A site that mixes exposed hydrophobic side chains with charged groups and open backbone poses a double problem: a binder must cover the nonpolar surface without stranding polar groups away from water. Here such a site lay on an EfeO-type cupredoxin-like domain-containing protein from an Actinomycetota bacterium, and the binder was a nanobody.

Target sequence: MSKLMGITIYMDINITDKGFQPNNIVIEPSEHVIWHNNDNRPHTVSASDGHSFDSAEIAPGTSFELDLRQKGIYGYYDRLNPELQGELSIENIPATD

Starting nanobody: QVQLVESGGGLVQAGGSLRLSCAASGSTSSLYYMGWYRQAPGKQRDFLAVIGRPGGKSYADSVKGRFTISRDNAKNTAYLQMNSLKVEDTAVYYCAASDGPDLTDLYWGQGTQVTVSS

Computed backbone of the complex, before any changes:
Amino acid sequence: MSKLMGITIYMDINITDKGFQPNNIVIEPSEHVIWHNNDNRPHTVSASDGHSFDSAEIAPGTSFELDLRQKGIYGYYDRLNPELQGELSIENIPATD
Amino acid sequence: QVQLVESGGGLVQAGGSLRLSCAASGSTSSLYYMGWYRQAPGKQRDFLAVIGRPGGKSYADSVKGRFTISRDNAKNTAYLQMNSLKVEDTAVYYCAASDGPDLTDLYWGQGTQVTVSS
């Protein structure tokens, strides 16, 4: 019996005045993403397709968590600062070796 | 066959720090999840931390803020930085790994002793 079952894995993304760090990530469908607003201004995480996800305003010092399990490639941006952009890819990750 | 070899254990005073390493060898496949467990005498083996190949992580509540897991994918090596060590952290520390999210089979290391003295 595996002791890793039932554990949720989080990919952490920092939001700063320079944008999303990292700004291009790949995850497995079972993993969650959490954006931490480490800036003194509010930000959003909004899918570029207009419908897959759209956070409320993420206040300074707070976070937004996404459980988006559907495989795909999702561009996103900050509605309050549209030049800040990122990409989330959800796919099975093959061995790199 | 994958083999996991832990290193970095030893004797340390309470409040001190240790850095454990777990090197994977044998199979040429990259391991998707690598993690750490510990077992004190007479107790069950307890989960501490896990890290995925892309860098996603999870921690047991008992070690959040004190322990940090990381990995070097090119070396198939995981690390556990242990700070603010307490006598209660005394245990054999085991590396564990899995090839993917199925988690049906874990590879286990032989363990490394960590002893925290007051």

All structures and outcomes were computed, and none was confirmed by experiment. Each variant was built from and compared with the best design so far, called the reference. Residues belong to the binder unless identified as the target's.

## Variant 1: R53Y/P54Y

With R53Y/P54Y, predicted binding came out far stronger than for the starting design, and this variant became the reference. In CDR2, R53 had hydrogen-bonded to the backbone of target P94, whereas Y53 lay against target I93 and P94. P54 had met only target I93; Y54 also covered target V26, I27, E28 and N92, bonding to the last one's backbone.

The rings probably buried more nonpolar surface, although neither could be credited alone. The pose also shifted, with Y33 exchanging its hydrogen bond to target E31 for bonds to target E28 and S30.

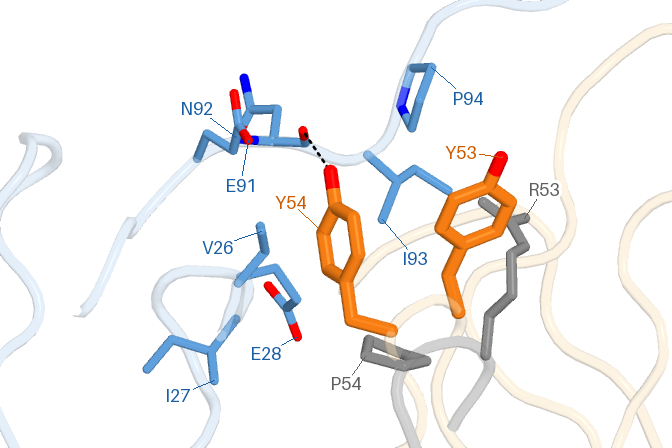
R53Y/P54Y beside target V26, I27, E28 and N92 to P94, with old side chains gray, new ones orange and target residues blue. These views use one predicted model apiece and draw its polar contacts as dashes; only those that persist from model to model count as bonds in the text.

## Variant 2: Y53F/L103G

On substituting Y53F/L103G, predicted binding went down sharply. Position 53 lost the hydroxyl from its ring beside target I93 and P94, while CDR3 lost a leucine that had grazed target K3, L4 and I7. No reliable pose emerged to show which loss mattered.

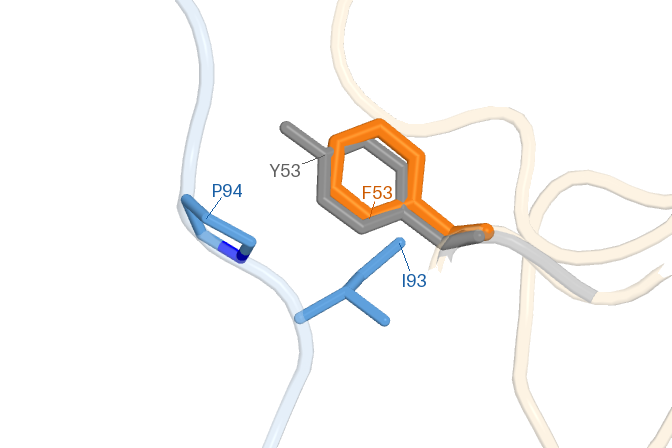
Y53F overlaid on the reference pose, near target I93 and P94.

## Variant 3: S30L/Y53N

With S30L/Y53N, the binder was predicted to grip the target far worse. In CDR1, S30 had touched target I93 and bonded to the backbone of target P94, but leucine found no lasting partner. N53 kept target I93 and lost target P94, and the backbone bond from Y54 disappeared. A looser hold on the target's C-terminal loop was a plausible cause.

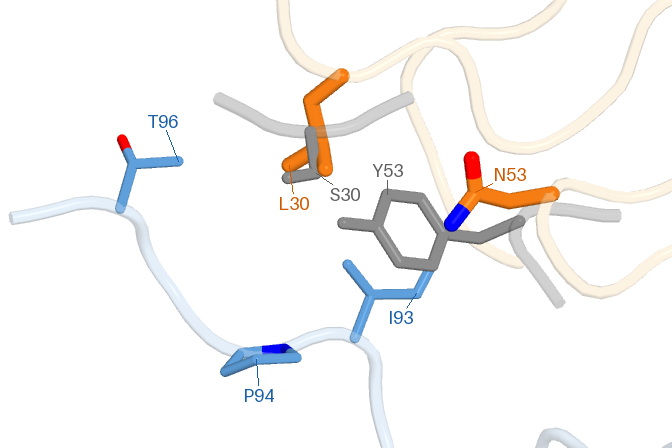
S30L/Y53N beside target I93, P94 and T96.

## Variant 4: T28S/Y54R

With T28S/Y54R, modelled binding came out weaker than for the reference. Position 28 in CDR1 remained peripheral. R54 preserved much of the tyrosine's packing and its backbone bond, and formed a salt bridge with target E28, while Y53 lost target P94. The charge pair apparently did not make up for what was lost.

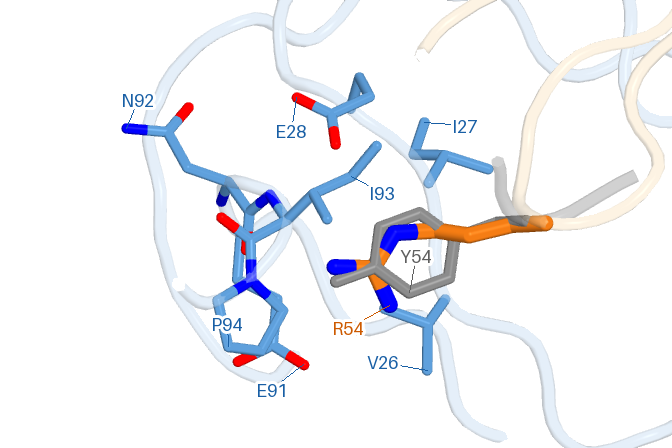
Y54R beside target V26, I27, E28, N92 and I93.

## Variant 5: Y54G/L103I

After Y54G/L103I, computed binding fell steeply. G54 only skimmed the patch that tyrosine had covered and made no bond to target N92, while I103 settled against target L4. Removing the ring seemed the likelier cause.

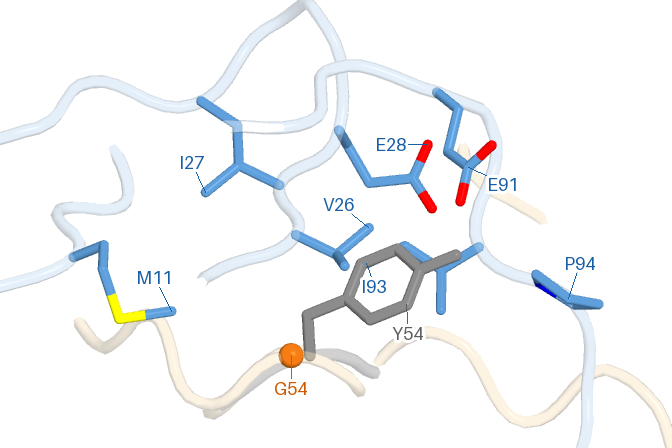
Y54G beside target M11, V26, I27, E28 and I93.

## Variant 6: Y33R/L103Q

With Y33R/L103Q, the binder was predicted to grip better, and both substitutions entered the reference. In CDR1, Y33 had rested on target L4 and I9 and bonded to target E28 and S30. Arginine kept all of these except target E28, reached target M5, and bonded to the backbone of target L4 and I7. Its long chain and hydrogen-bond donors plausibly suited this mix of nonpolar groups and carbonyls.

Neighbouring Y32 also gained contacts with target M5, E28 and S30. Q103, like the leucine before it, stayed at the margin.

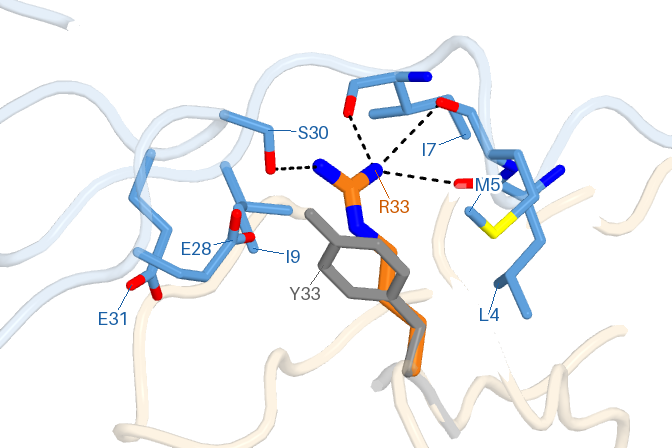
Y33R among target L4, M5, I7, I9, E28 and S30.

## Variant 7: R33M/S58A

With R33M/S58A, predicted binding came out weaker than for the reference. Methionine, whose side chain donates no hydrogen bonds, retained only target I9 among arginine's partners. In CDR2, A58 kept target I9 but lost target I7. The result was consistent with a need for polar reach at position 33, without isolating it.

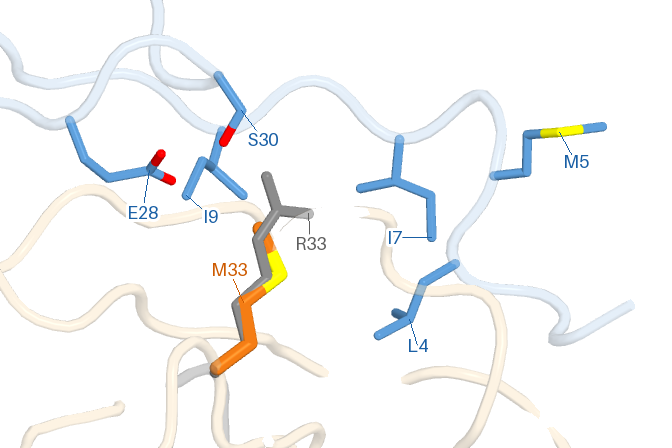
R33M among target L4, M5, I7, I9 and S30.

## Variant 8: S29F/P101V

On substituting S29F/P101V, expected binding dropped greatly. S29 in CDR1 had merely brushed target T96, as had P101 in CDR3 with target M5. The variant could not be placed with confidence, and those slight contacts did not explain the loss.

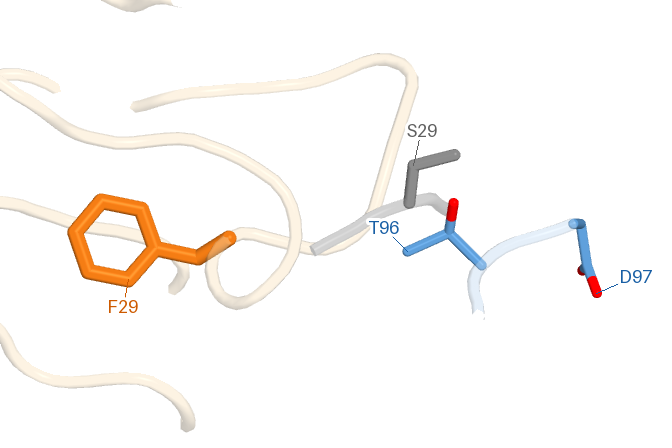
S29F overlaid on the reference pose, near target T96 and D97.

## Variant 9: G52I/A96S

With G52I/A96S, the modelled grip was far worse. G52 in CDR2 had lain just within reach of target I9 and E31, and A96 in CDR3 near target L4. A branched side chain may have crowded position 52, but there was no dependable structure to confirm this.

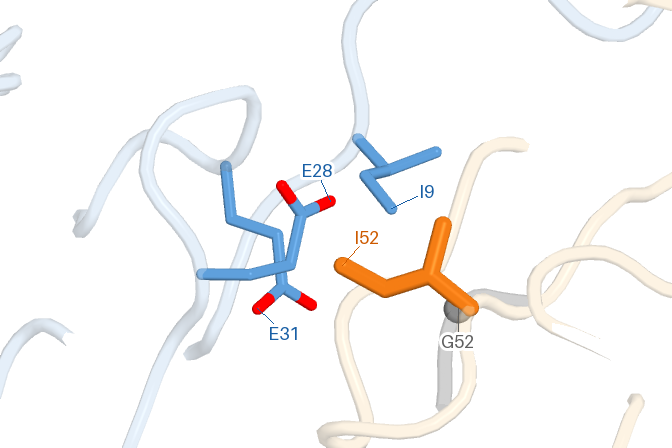
G52I overlaid on the reference pose, near target I9, E28 and E31.

## Variant 10: S30V/L106N

With S30V/L106N, predicted binding came out stronger, and this variant became the reference. S30 had by now only grazed target T96, whereas valine nestled against target I93, A95 and T96. In CDR3, N106 kept leucine's contact with target L4 and added a hydrogen bond to its backbone.

Elsewhere, Y37 engaged target M1 and S2, and D105 formed a salt bridge with target K3, although Y32 lost its hydrogen bonds. The gain may have come from either end of the target chain, or both.

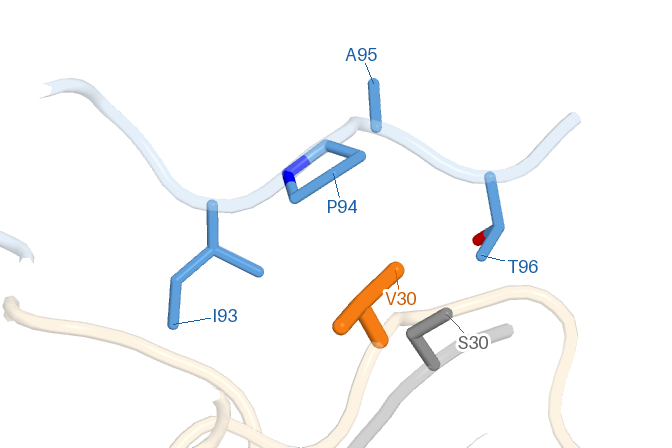
S30V beside target I93, P94, A95 and T96.

## Variant 11: G35V/G55T

After G35V/G55T, computed binding went down sharply. G35 in CDR1 had lightly touched target L4, and G55 in CDR2 target M11 and E31. The new pose was uncertain. Glycine permits tight packing and unusual backbone angles, and either might have been needed.

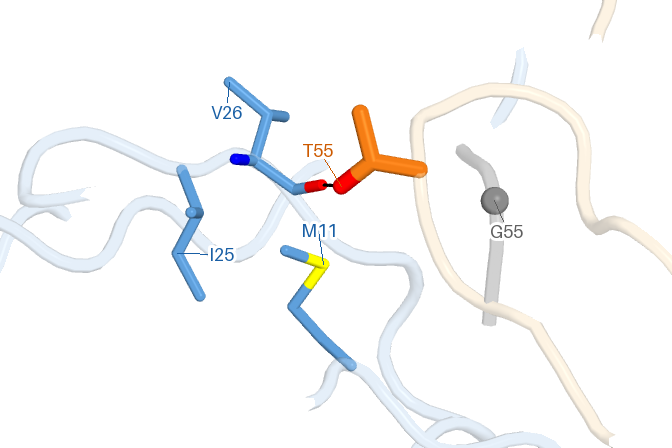
G55T beside target M11, I25 and V26.

## Variant 12: Y32V/S98A

With Y32V/S98A, the binder was predicted to grip about the same, so the reference was kept. V32 in CDR1 preserved the contact with target I93 and added target M5, while position 98 in CDR3 met target M5 as either residue. Neither the ring nor the hydroxyls appeared essential.

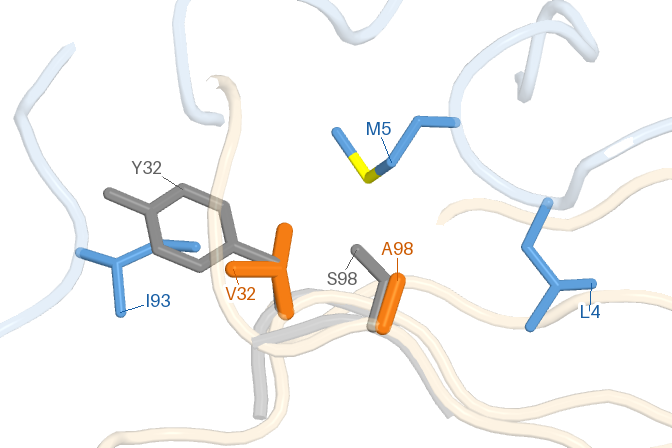
Y32V/S98A beside target L4, M5 and I93.

## Variant 13: G35N/Y54W

With G35N/Y54W, modelled binding came out far weaker than for the reference, and no trustworthy pose was found. Tryptophan enlarged the ring and lacked the hydroxyl that had probably bonded to target N92. Asparagine could equally have crowded position 35, near target L4.

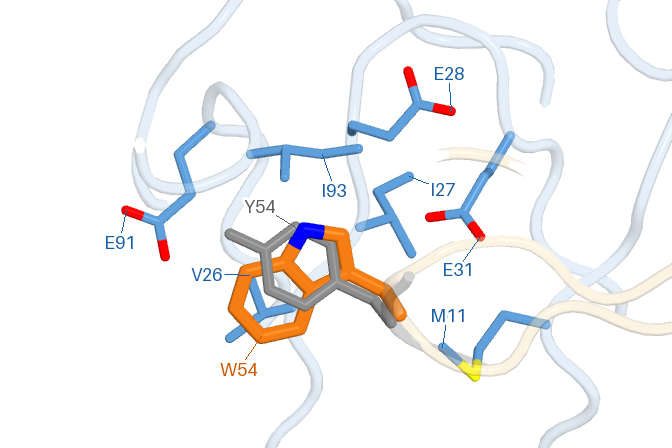
Y54W overlaid on the reference pose, near target V26, I27, E28 and I93.

## Variant 14: G52Y/G100M

On substituting G52Y/G100M, predicted binding fell heavily. Large side chains replaced glycines bordering target I9 and E31 (G52) and target M5 (G100, in CDR3). The new contacts could not be established, but the result again suggested little room at position 52.

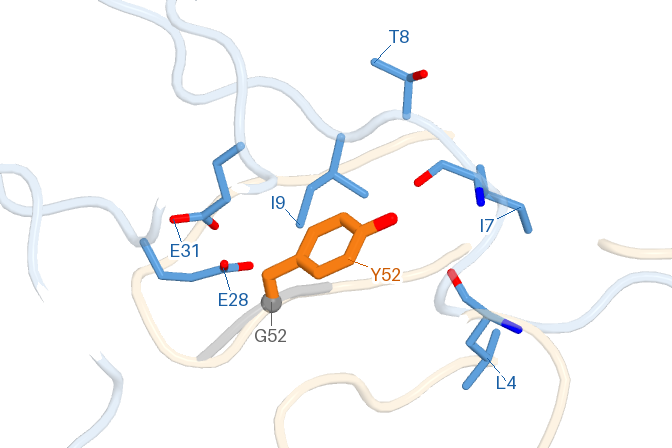
G52Y overlaid on the reference pose, near target I9, E28 and E31.

## Variant 15: R33Q/Q103P

With R33Q/Q103P, the expected grip was far worse, and the pose was unresolved. Shorter, neutral glutamine may have missed arginine's bonds to target L4, I7 and S30. Alternatively, proline may have distorted CDR3, although Q103 had scarcely met target M5.

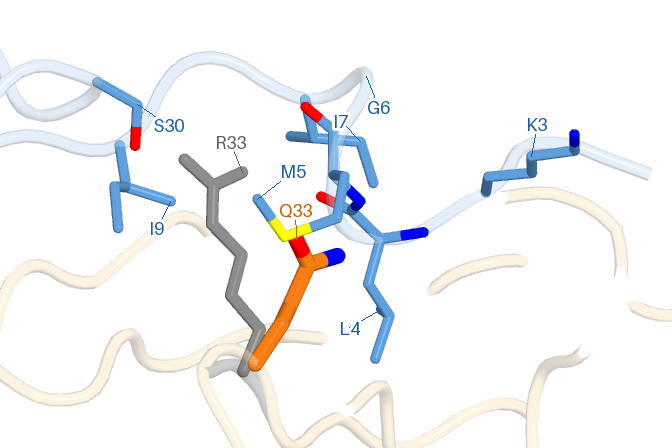
R33Q overlaid on the reference pose, near target L4, M5, I7, I9 and S30.

## Variant 16: R33Y/Y54I

With R33Y/Y54I, computed binding came out far weaker than for the reference. Both substitutions removed side chains that had bonded to the backbone, at target L4 and I7 and at target N92. No convincing pose remained. Because Y33 had been tolerated earlier, isoleucine probably contributed.

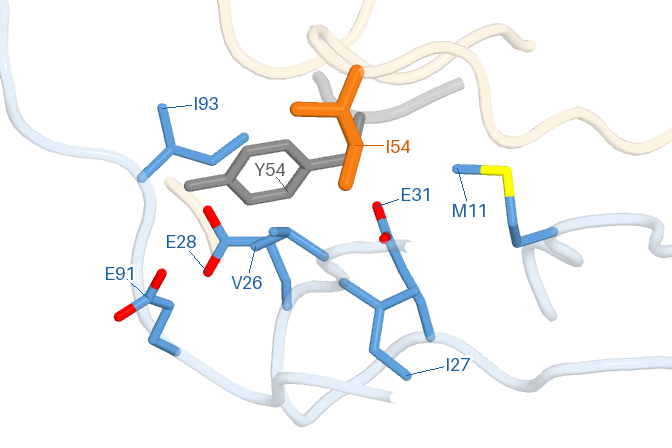
Y54I beside target V26, I27, E28 and I93.

## Variant 17: S29W/T104F

After S29W/T104F, predicted binding dropped steeply. S29 had skimmed target T96, and T104 in CDR3 target K3. Large aromatic groups may have fitted these edges poorly, but without a reliable pose the cause stayed open.

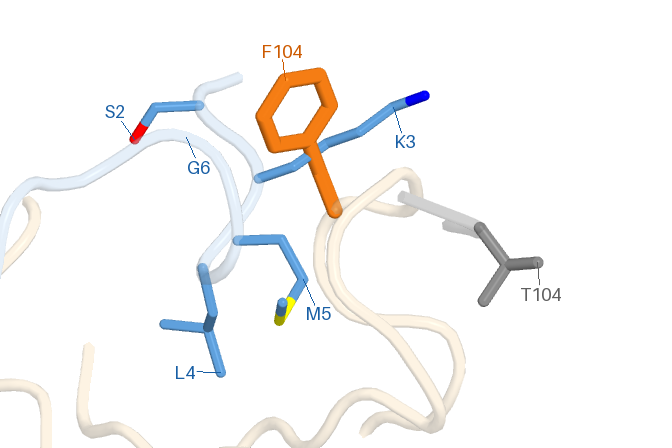
T104F overlaid on the reference pose, near target S2 to G6.

## Variant 18: S29T/Y54L

With S29T/Y54L, the binder was predicted to grip far worse, and its placement was uncertain. The change near target T96 was modest, so suspicion fell on leucine, which offered neither tyrosine's flat ring nor a side-chain donor for target N92.

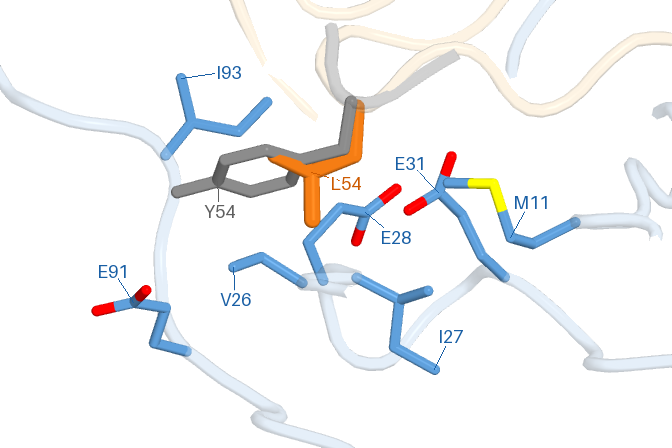
Y54L overlaid on the reference pose, near target V26, I27, E28 and I93.

## The resulting design

Variant 10 was the best overall, carrying S30V/Y33R/R53Y/P54Y/L103Q/L106N. Its interface was modelled with confidence, and its predicted binding far exceeded that of the start.

Final sequence: QVQLVESGGGLVQAGGSLRLSCAASGSTSVLYRMGWYRQAPGKQRDFLAVIGYYGGKSYADSVKGRFTISRDNAKNTAYLQMNSLKVEDTAVYYCAASDGPDQTDNYWGQGTQVTVSS

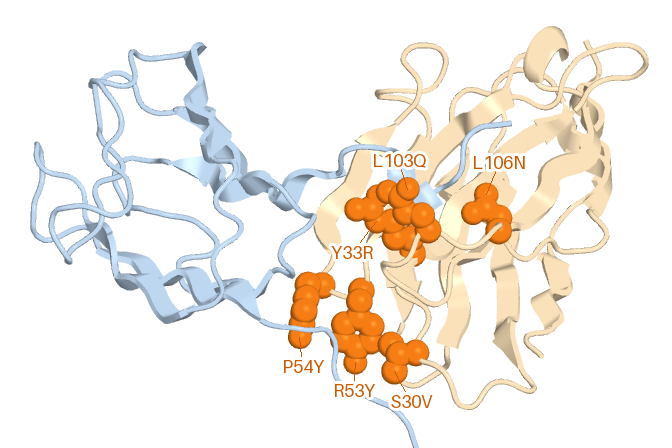
The final complex, with the target pale blue, the binder pale orange and side chains that differ from the start as orange spheres.

## What this target wants

The predictions favored a binder that held both ends of the target chain, combining nonpolar packing with hydrogen bonds to backbone. Around target I93, this meant tyrosines at 53 and 54 and a compact hydrophobic valine at 30. Around target L4, it meant a long donor, arginine, at 33 and an amide at 106, with acidic D105 facing target K3. Y37, F47 and V50 added packing along the target's N-terminal segment, while K57 and S58 bonded to the backbone of target Y10 and T8, respectively.

The predictions disfavored every variant that replaced R33, Y53 or Y54, enlarged S29, or gave a side chain to G35, G52, G55 or G100. Since substitutions always came in pairs, these preferences remained inferences, best supported at positions 33 and 54.